The site on this target, a hypervirulence associated protein TUDOR domain-containing protein, posed a problem of mixed chemistry. Its strands and loops placed small hydrophobic side chains and exposed backbone groups among many charged residues, so a binder had to cover the nonpolar patches without burying polar groups unpaired. The binder was a nanobody (VHH). All structures and effects on binding described here were computed, and none was measured.

Target sequence: MSEPLEVGDRVSWNTPQGRTRGEVVAEKTRDFTHDGQKFTASQEEPAYLVQSEKSGATAAHQRSALRKLPHGGA

Starting nanobody: QLQLVESGGGLVQAGGSLRLSCTASGSTESTGWFRQGPGKEREFVAVIFFFRGRTYYVDSVKGRFTISRDNAKNTLYLQMNSLKSEDTAVYYCAALDTGYNVRYYWGKGTRVTVSS

Folding the sequences together gives this model.
């Protein structure tokens, strides 16, 4: 089981432009849209909204696509 | 609808300072500044994350620009020091709606012109 995530956690993930880092800005447990595209989410399989510290771009990912970073890490 | 209004732009000499403000009509979660220079795409400048208050900057402004917020006034600030001609741009305030329709809300922009 992956370590659970909370809003405010630092995470890294892959983008088409390479690996980036940022924060979890929301946890989604019901369906939502992101920039006009529909995403599914449930309590059993939540999605996490993440925002890049390098570009300000946002993405929605399930837990398996996200690596939690240590506290206070750069 | 959430509305964002920027102010504080103007003409300034290189090496000078400006302070931009962005007032939101309601509470915002993640907020930041972007800019679009002449003939360029809109680029990220700075973000302040709501929950832990961490700040991040594009490399070209680190040490010169400071983002901050006053939650009681729903106001975001960008203090710009040691301005350079390459900082000339329209500066946009942005707020992320993290509800069930996730999107950025954008201000109309405030123009900053840095003359040499």
């Amino acid at each position: 089981m992956s370590e659970p995530l909370e809003v405010g956690d630092r995470v890294s993930w892959n983008t088409p432009q390479g690996r980036t880092r940022g924060e979890v800005v929301a946890e989604k447990t019901r369906d939502f849209t992101h920039d006009g595209q529909k995403f599914t989410a449930s309590q059993e399989e939540p999605a996490y909204l993440v925002q890049s510290e390098k570009s300000g771009a946002t993405a929605a990912h399930q837990r398996s696509a996200l690596r939690k970073l240590p506290h206070g890490g750069a | 609808q959430l509305q964002l209004v920027e102010s504080g732009g103007g003409l300034v000499q290189a090496g000078g300072s400006l302070r931009l403000s962005c007032t939101a009509s309601g509470s915002t979660e993640s907020t930041g500044w972007f800019r679009q220079g002449p003939g360029k795409e809109r680029e990220f400048v700075a973000v302040i994350f709501f929950f832990r208050g961490r700040t991040y900057y594009v490399d070209s402004v680190k040490g010169r620009f400071t983002i901050s917020r006053d939650n009681a006034k729903n106001t975001l600030y960008l203090q710009m020091n040691s301005l350079k001609s390459e900082d000339t741009a329209v500066y946009y305030c942005a707020a992320l709606d993290t509800g069930y329709n996730v999107r950025y809300y954008w201000g109309k922009g405030t123009r900053v012109t840095v003359s040499s």

Numbering is sequential along each chain and follows no antibody scheme. In the starting model, the nanobody's CDR2 lay against target Val7, Gly8, Arg10, Glu23 and Val25, while CDR3 paired its backbone with target Thr33 and Asp35 and covered target His34 and Leu49. Each variant was made from, and compared with, the best design at that point, called the parent.

F51A, in CDR2, was predicted to strengthen binding. Phe51 had rested on target Val7 and Gly8, whereas alanine reached only Val7. Nearby, binder Arg52 gained a salt bridge to target Asp9, and binder Phe49 met target Glu53. Removing the ring may have let the loop settle into a better position for that charge pair. This variant became the parent.

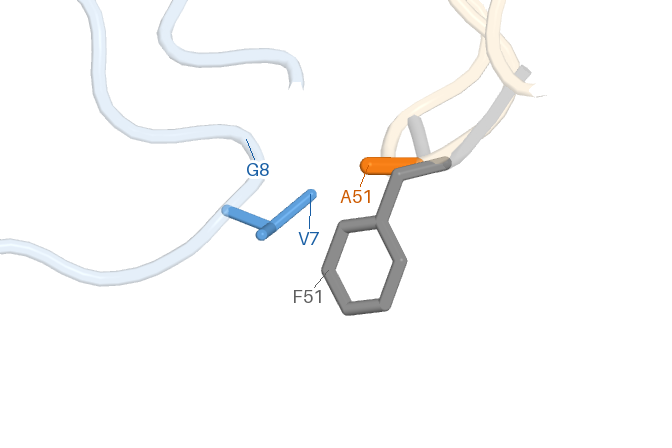
Close-up of F51A with target Val7 and Gly8, showing the old side chain in gray, the new one in orange and target residues in blue. Dashes in these pictures mark polar contacts in a single prediction; the discussion ignores those that don't recur across predictions.

With V102Y, in CDR3, predicted affinity decreased. Val102 had fitted against target Phe32, His34 and Leu49. Tyrosine kept the latter two and the backbone pairing, and reached target Ala26 and Lys28, hydrogen-bonding to the lysine. However, it left Phe32, and binder Thr98 lost contact with target Leu49. The ring probably crowded this patch despite its added contacts, and valine stayed.

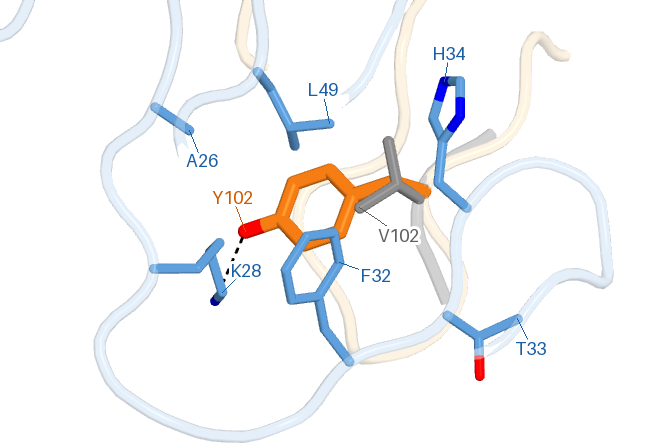
V102Y among target Ala26, Lys28, Phe32, Thr33, His34 and Leu49.

Y100E, also in CDR3, was predicted to be tolerated, with no gain. In this parent, Tyr100 held the target only through a backbone hydrogen bond to Thr33, which glutamate preserved. Binder Phe49 lost its contact with target Glu53 at no evident cost. Like any swap that made no difference, it was not carried forward.

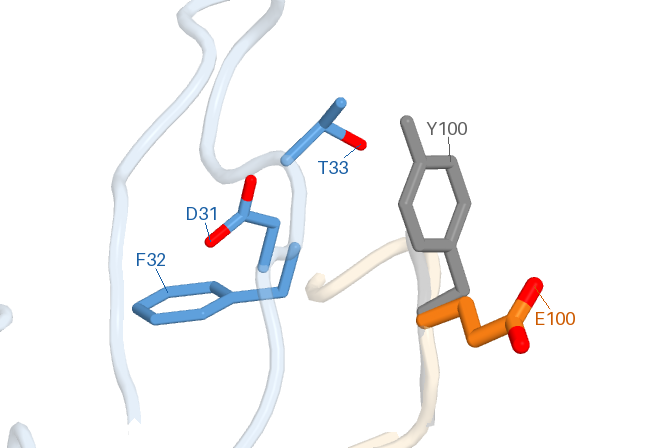
Y100E beside target Asp31, Phe32 and Thr33.

Y100P left predicted affinity essentially unchanged. Proline made the same backbone bond to target Thr33 as tyrosine. Since proline has no amide hydrogen, position 100 presumably contributed its carbonyl, and the loop appeared to accept the stiffer backbone.

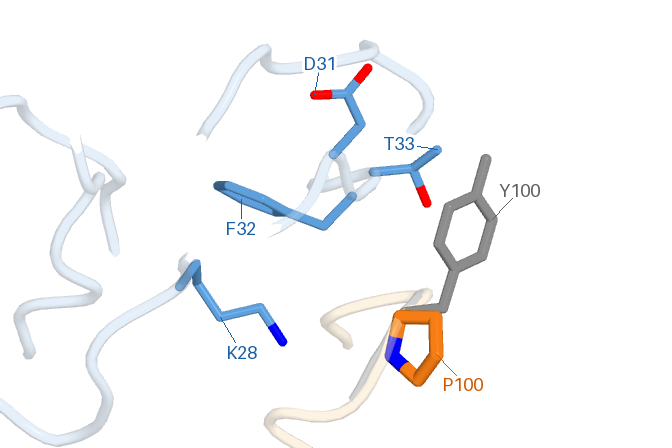
Y100P with target Lys28, Asp31, Phe32 and Thr33.

The CDR1 swap E29D was predicted to be neutral. Glu29 only grazed target Val25, and so did aspartate. Shortening an acidic side chain at the fringe of the interface probably changed little that the target could sense.

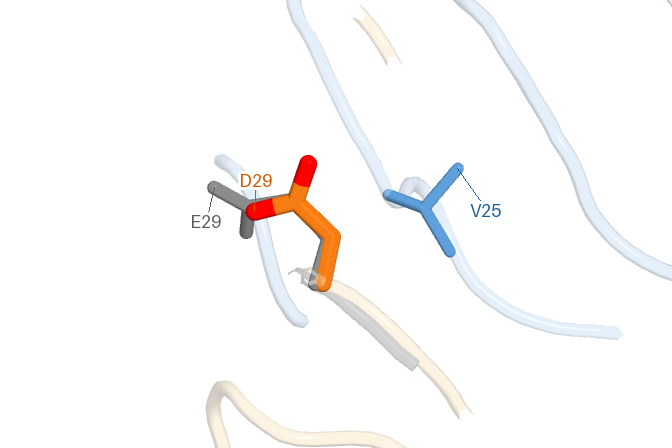
E29D next to target Val25.

At the neighbouring position, S30M was predicted neither to stabilize nor to destabilize the complex. Ser30 had hydrogen-bonded to target Gln51, while methionine found no lasting partner. That bond therefore seemed dispensable, as polar contacts often are when water can replace them.

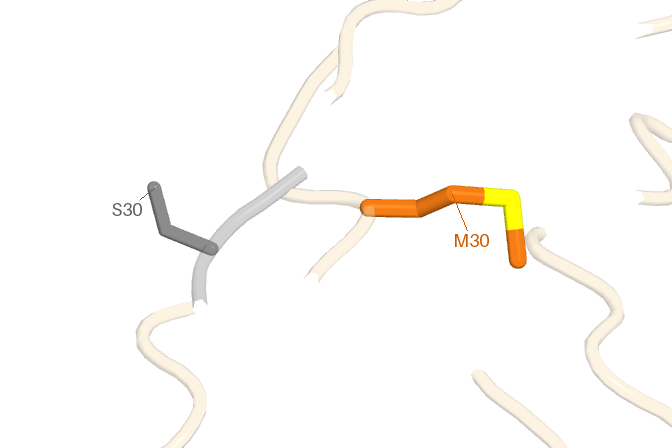
S30M, with the old binder laid onto the new pose and no target residue near enough to draw.

Y100L had no appreciable effect on predicted binding. Leucine retained the main-chain bond that tyrosine had made to target Thr33 and added nothing, suggesting that an aliphatic side chain had no useful surface to cover here.

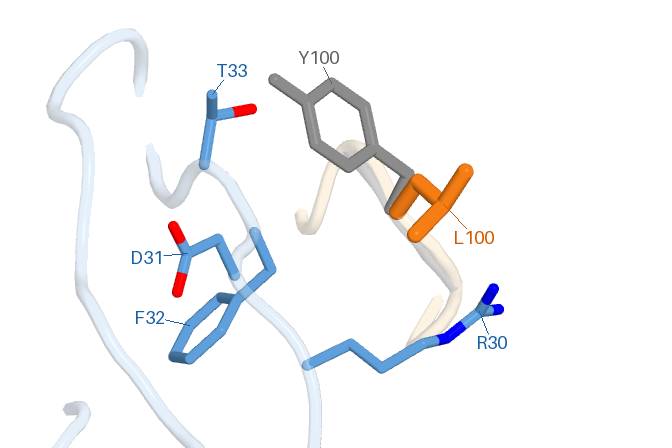
Y100L alongside target Arg30, Asp31, Phe32 and Thr33.

The paired CDR3 swaps T98V+Y100G were predicted to be tolerated. Valine, close to threonine in shape, kept the packing against target Ala26 and Leu49 and the bond from its own backbone to target Lys28. Glycine still paired with target Thr33, although binder Tyr104 lost contact with target Thr58. Neither the hydroxyl at 98 nor the ring at 100 appeared essential in this combination.

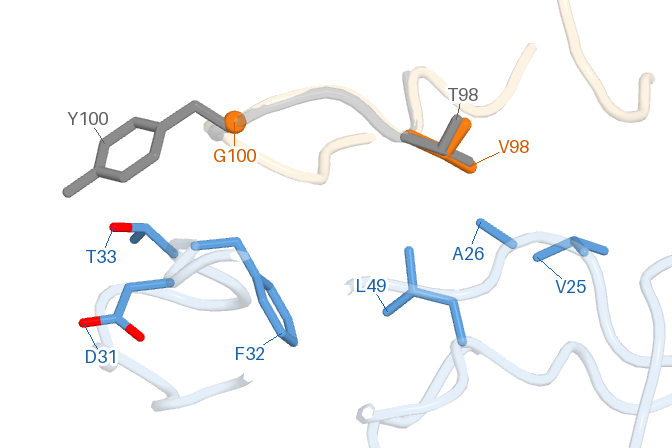
T98V+Y100G with target Val25, Ala26, Phe32, Thr33 and Leu49.

For R52K, in CDR2, predicted affinity stayed about level. Arg52 had formed a salt bridge with target Asp9 and a hydrogen bond to the backbone of target Gly8. Lysine lost both and kept only the packing against Gly8. This argued against the salt bridge being the whole explanation for the predicted benefit of F51A.

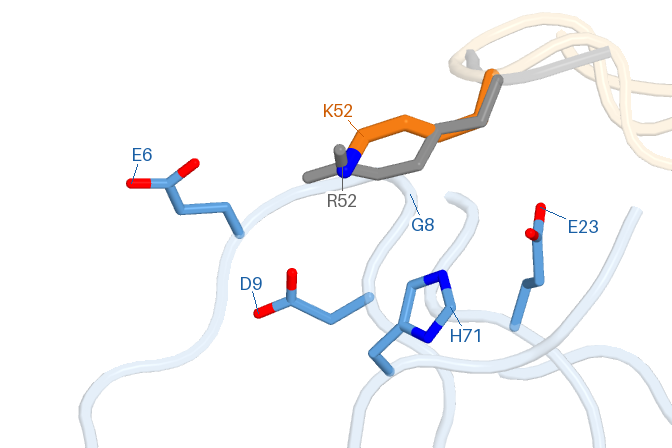
R52K near target Glu6, Gly8, Asp9, Glu23 and His71.

R52F was also predicted to be tolerated. Phenylalanine lay against target Gly8 without arginine's polar bonds. Elsewhere, binder Arg54 gained a hydrogen bond to target His71, and binder Phe49 parted from target Glu53. Position 52 evidently did not need a positive charge.

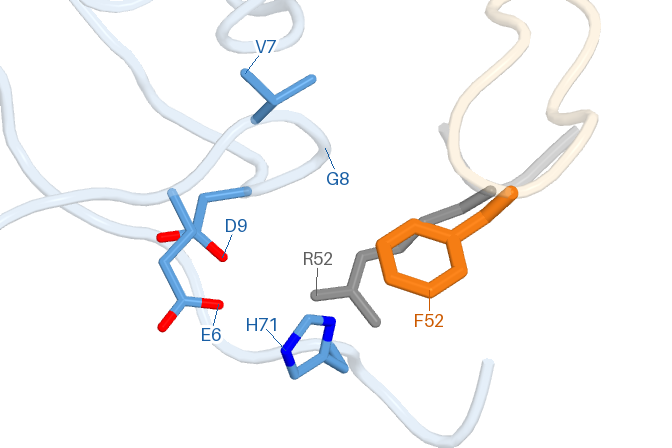
R52F near target Glu6, Val7, Gly8, Asp9 and His71.

A51V+R54K, both in CDR2, was predicted to weaken binding and was set aside. Arg54 had hydrogen-bonded to the backbone of target Gly8 and lain against target Glu23 in a salt bridge, but lysine scarcely reached Glu23. Val51 touched target Gly8 as well as Val7, while binder Arg52 traded its packing on Gly8 for contacts with target His71. Losing the guanidinium group, which can engage several acceptors at once, was a plausible cause, but neither swap was tested alone.

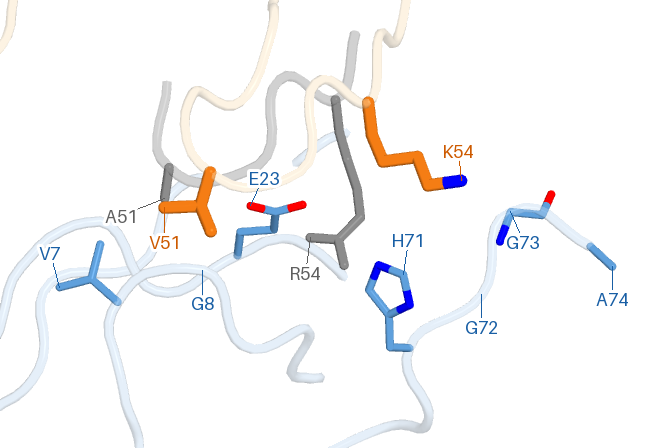
A51V+R54K with target Val7, Gly8, Glu23 and His71 through Ala74.

A51G was predicted to destabilize the complex. Alanine's methyl group had sat on target Val7, whereas glycine only brushed Val7 and Gly8, and binder Arg52 lost its salt bridge to target Asp9. With both phenylalanine and glycine faring worse, the position seemed to suit a small side chain that still reached the target. Added loop flexibility may also have counted against glycine, and alanine was retained.

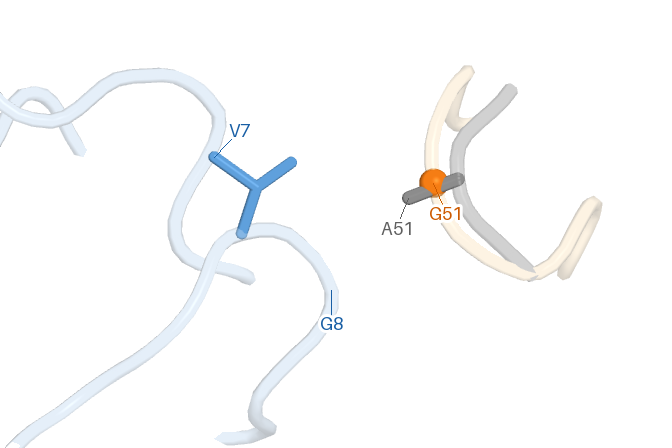
A51G beside target Val7 and Gly8.

F49I, at the start of CDR2, was predicted to be advantageous. Phe49 had spread across target Glu23, Val25, Gln51 and Glu53. Isoleucine confined itself to Glu23 and Val25, and binder Tyr56 gained a hydrogen bond to target Glu23, while binder Tyr104 lost contact with target Thr58. The compact branched side chain may have covered the valine while leaving more room for the surrounding polar groups. The new parent carried F51A+F49I.

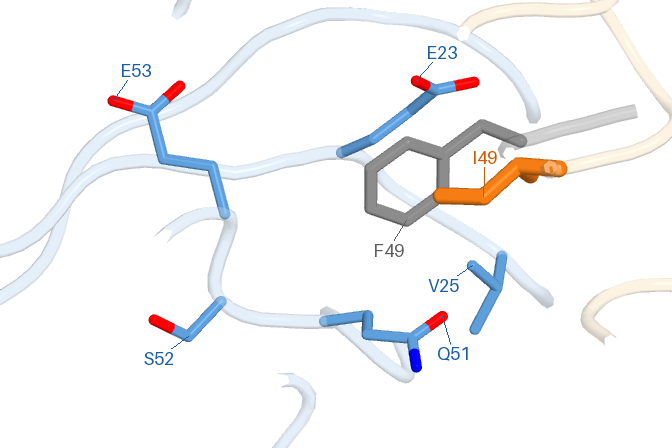
F49I with target Glu23, Val25, Gln51, Ser52 and Glu53.

Y56K+V102Y was predicted to be severely damaging. In the parent, Tyr56, at the end of CDR2, hydrogen-bonded to target Arg10 and Glu23 and leaned on target Arg10 and Glu53, while Val102 covered target His34 and Leu49. The variant could not be placed reliably on the target, so its contacts offered no explanation. V102Y alone had done less harm in an earlier parent, which suggested an added cost from losing Tyr56 without isolating it. Neither swap was kept.

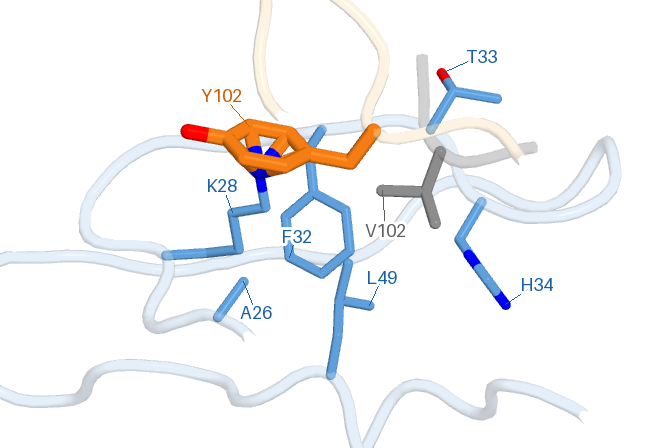
The V102Y swap of this pair, with target Ala26, Lys28, Phe32, Thr33, His34 and Leu49.

L96Y, at the base of CDR3, decreased predicted affinity. Leu96 had contacted target Thr58. Tyrosine kept that contact, reached target Val25 and hydrogen-bonded to target His34. CDR2 contacts changed too: binder Ile49 and Arg54 gained packing against target Gln51 and Glu23, respectively, but binder Ala51 lost target Val7. The contacts did not clearly explain the decline, though the larger ring may have shifted the nanobody's seating. Leucine remained.

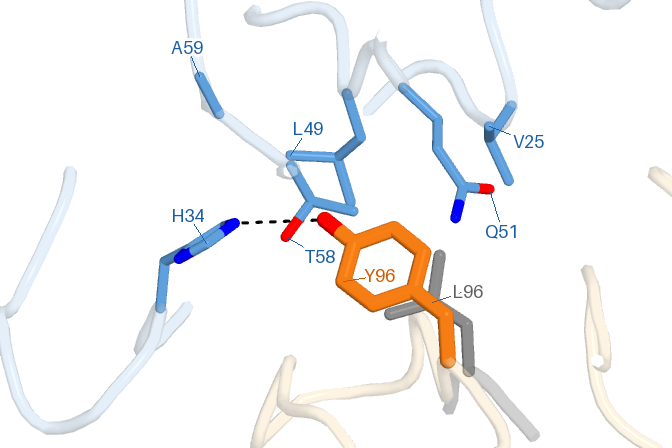
L96Y among target Val25, His34, Leu49, Gln51, Thr58 and Ala59.

Y100T was predicted to leave binding much as it was. In this parent, Tyr100 did lie against target Arg30 and hydrogen-bond to it, yet threonine managed with only the backbone bond to target Thr33. Binder Val102 gained contact with target Phe32 and lost its backbone bond to target Asp35. Again the side chain at 100 seemed to matter little.

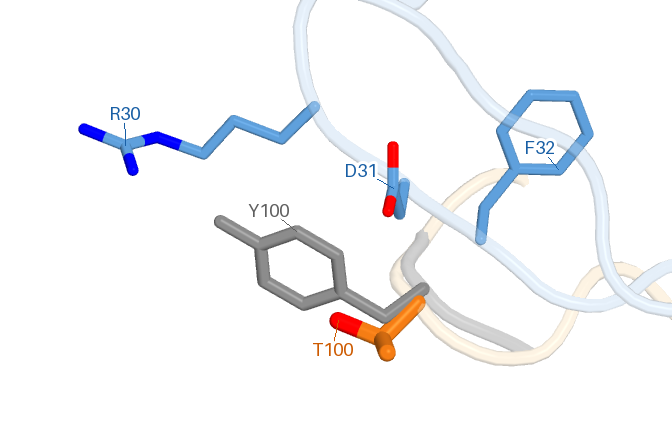
Y100T beside target Arg30, Asp31 and Phe32.

V102I was predicted to be tolerated but brought no benefit. Isoleucine preserved valine's backbone pairing with target Thr33 and Asp35 and its contacts with target His34 and Leu49, and extended to target Lys28 and Phe32. The patch apparently accommodated a slightly larger β-branched residue more readily than a tyrosine ring.

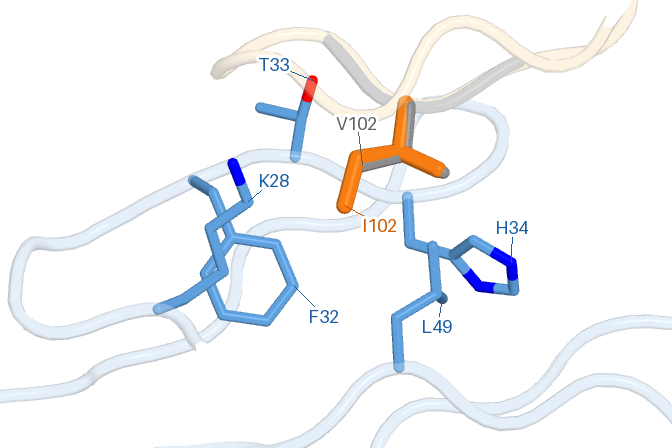
V102I with target Lys28, Phe32, Thr33, His34 and Leu49.

With F50M+Y104T, in CDR2 and CDR3, predicted affinity increased. Position 50 had no persistent contact with the target as either residue. Tyr104 had hydrogen-bonded to target Gln51 and the backbone of target Gly56, whereas Thr104 bonded through its own backbone to target Asp35. Binder Arg54 gained packing against target Glu23, and binder Tyr56 lost its hydrogen bond to target Arg10. A smaller residue at 104 may have let CDR3 approach Asp35, but methionine could have acted indirectly on CDR2, so the credit could not be divided. Both swaps were kept.

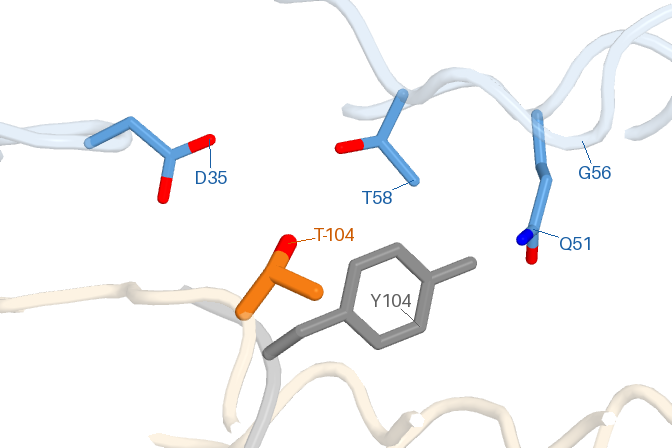
The Y104T swap of this pair, with target Asp35, Gln51, Gly56 and Thr58.

The best design overall carried F49I+F50M+F51A+Y104T. It was predicted to bind far better than the starting nanobody, and its interface was modelled with confidence.

Final nanobody: QLQLVESGGGLVQAGGSLRLSCTASGSTESTGWFRQGPGKEREFVAVIIMARGRTYYVDSVKGRFTISRDNAKNTLYLQMNSLKSEDTAVYYCAALDTGYNVRTYWGKGTRVTVSS

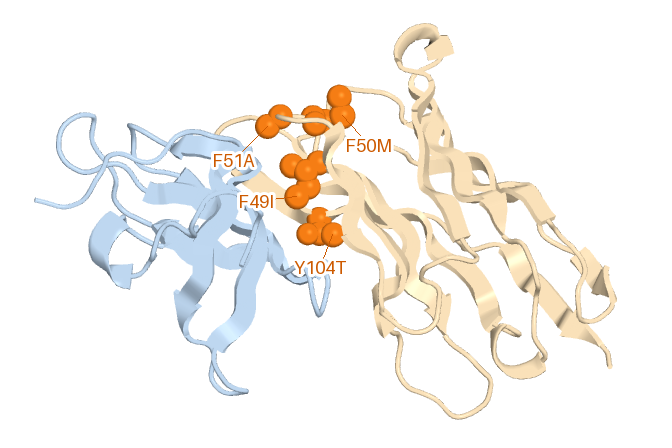
The whole final complex, with the target in pale blue, the binder in pale orange and the side chains that differ from the start as orange spheres.

The predictions favored a binder that met this target with compact nonpolar side chains and well-placed polar anchors. In CDR2, that meant isoleucine at 49 over target Val25, alanine at 51 on target Val7, and Arg54 and Tyr56 converging on target Glu23, although those two were only ever changed alongside other swaps. In CDR3, it meant backbone pairing with target Thr33 and Asp35, valine or isoleucine at 102 against target His34 and Leu49, and leucine at 96 on target Thr58. Threonine at 104 was favored together with methionine at 50. The binder's framework residues Phe34 and Phe44 covered the region around target Gly56 but were never varied.

Binder positions 29, 30, 52, 98 and especially 100 accepted the swaps tried without predicted gain, so they offered the most freedom. The predictions disfavored tyrosine at 96 or 102, either phenylalanine or glycine at 51, and the combinations that put lysine at 54 or 56. Above all, they favored modest side chains over aromatic rings at 49, 51, 96 and 102, even where a ring touched more of the target.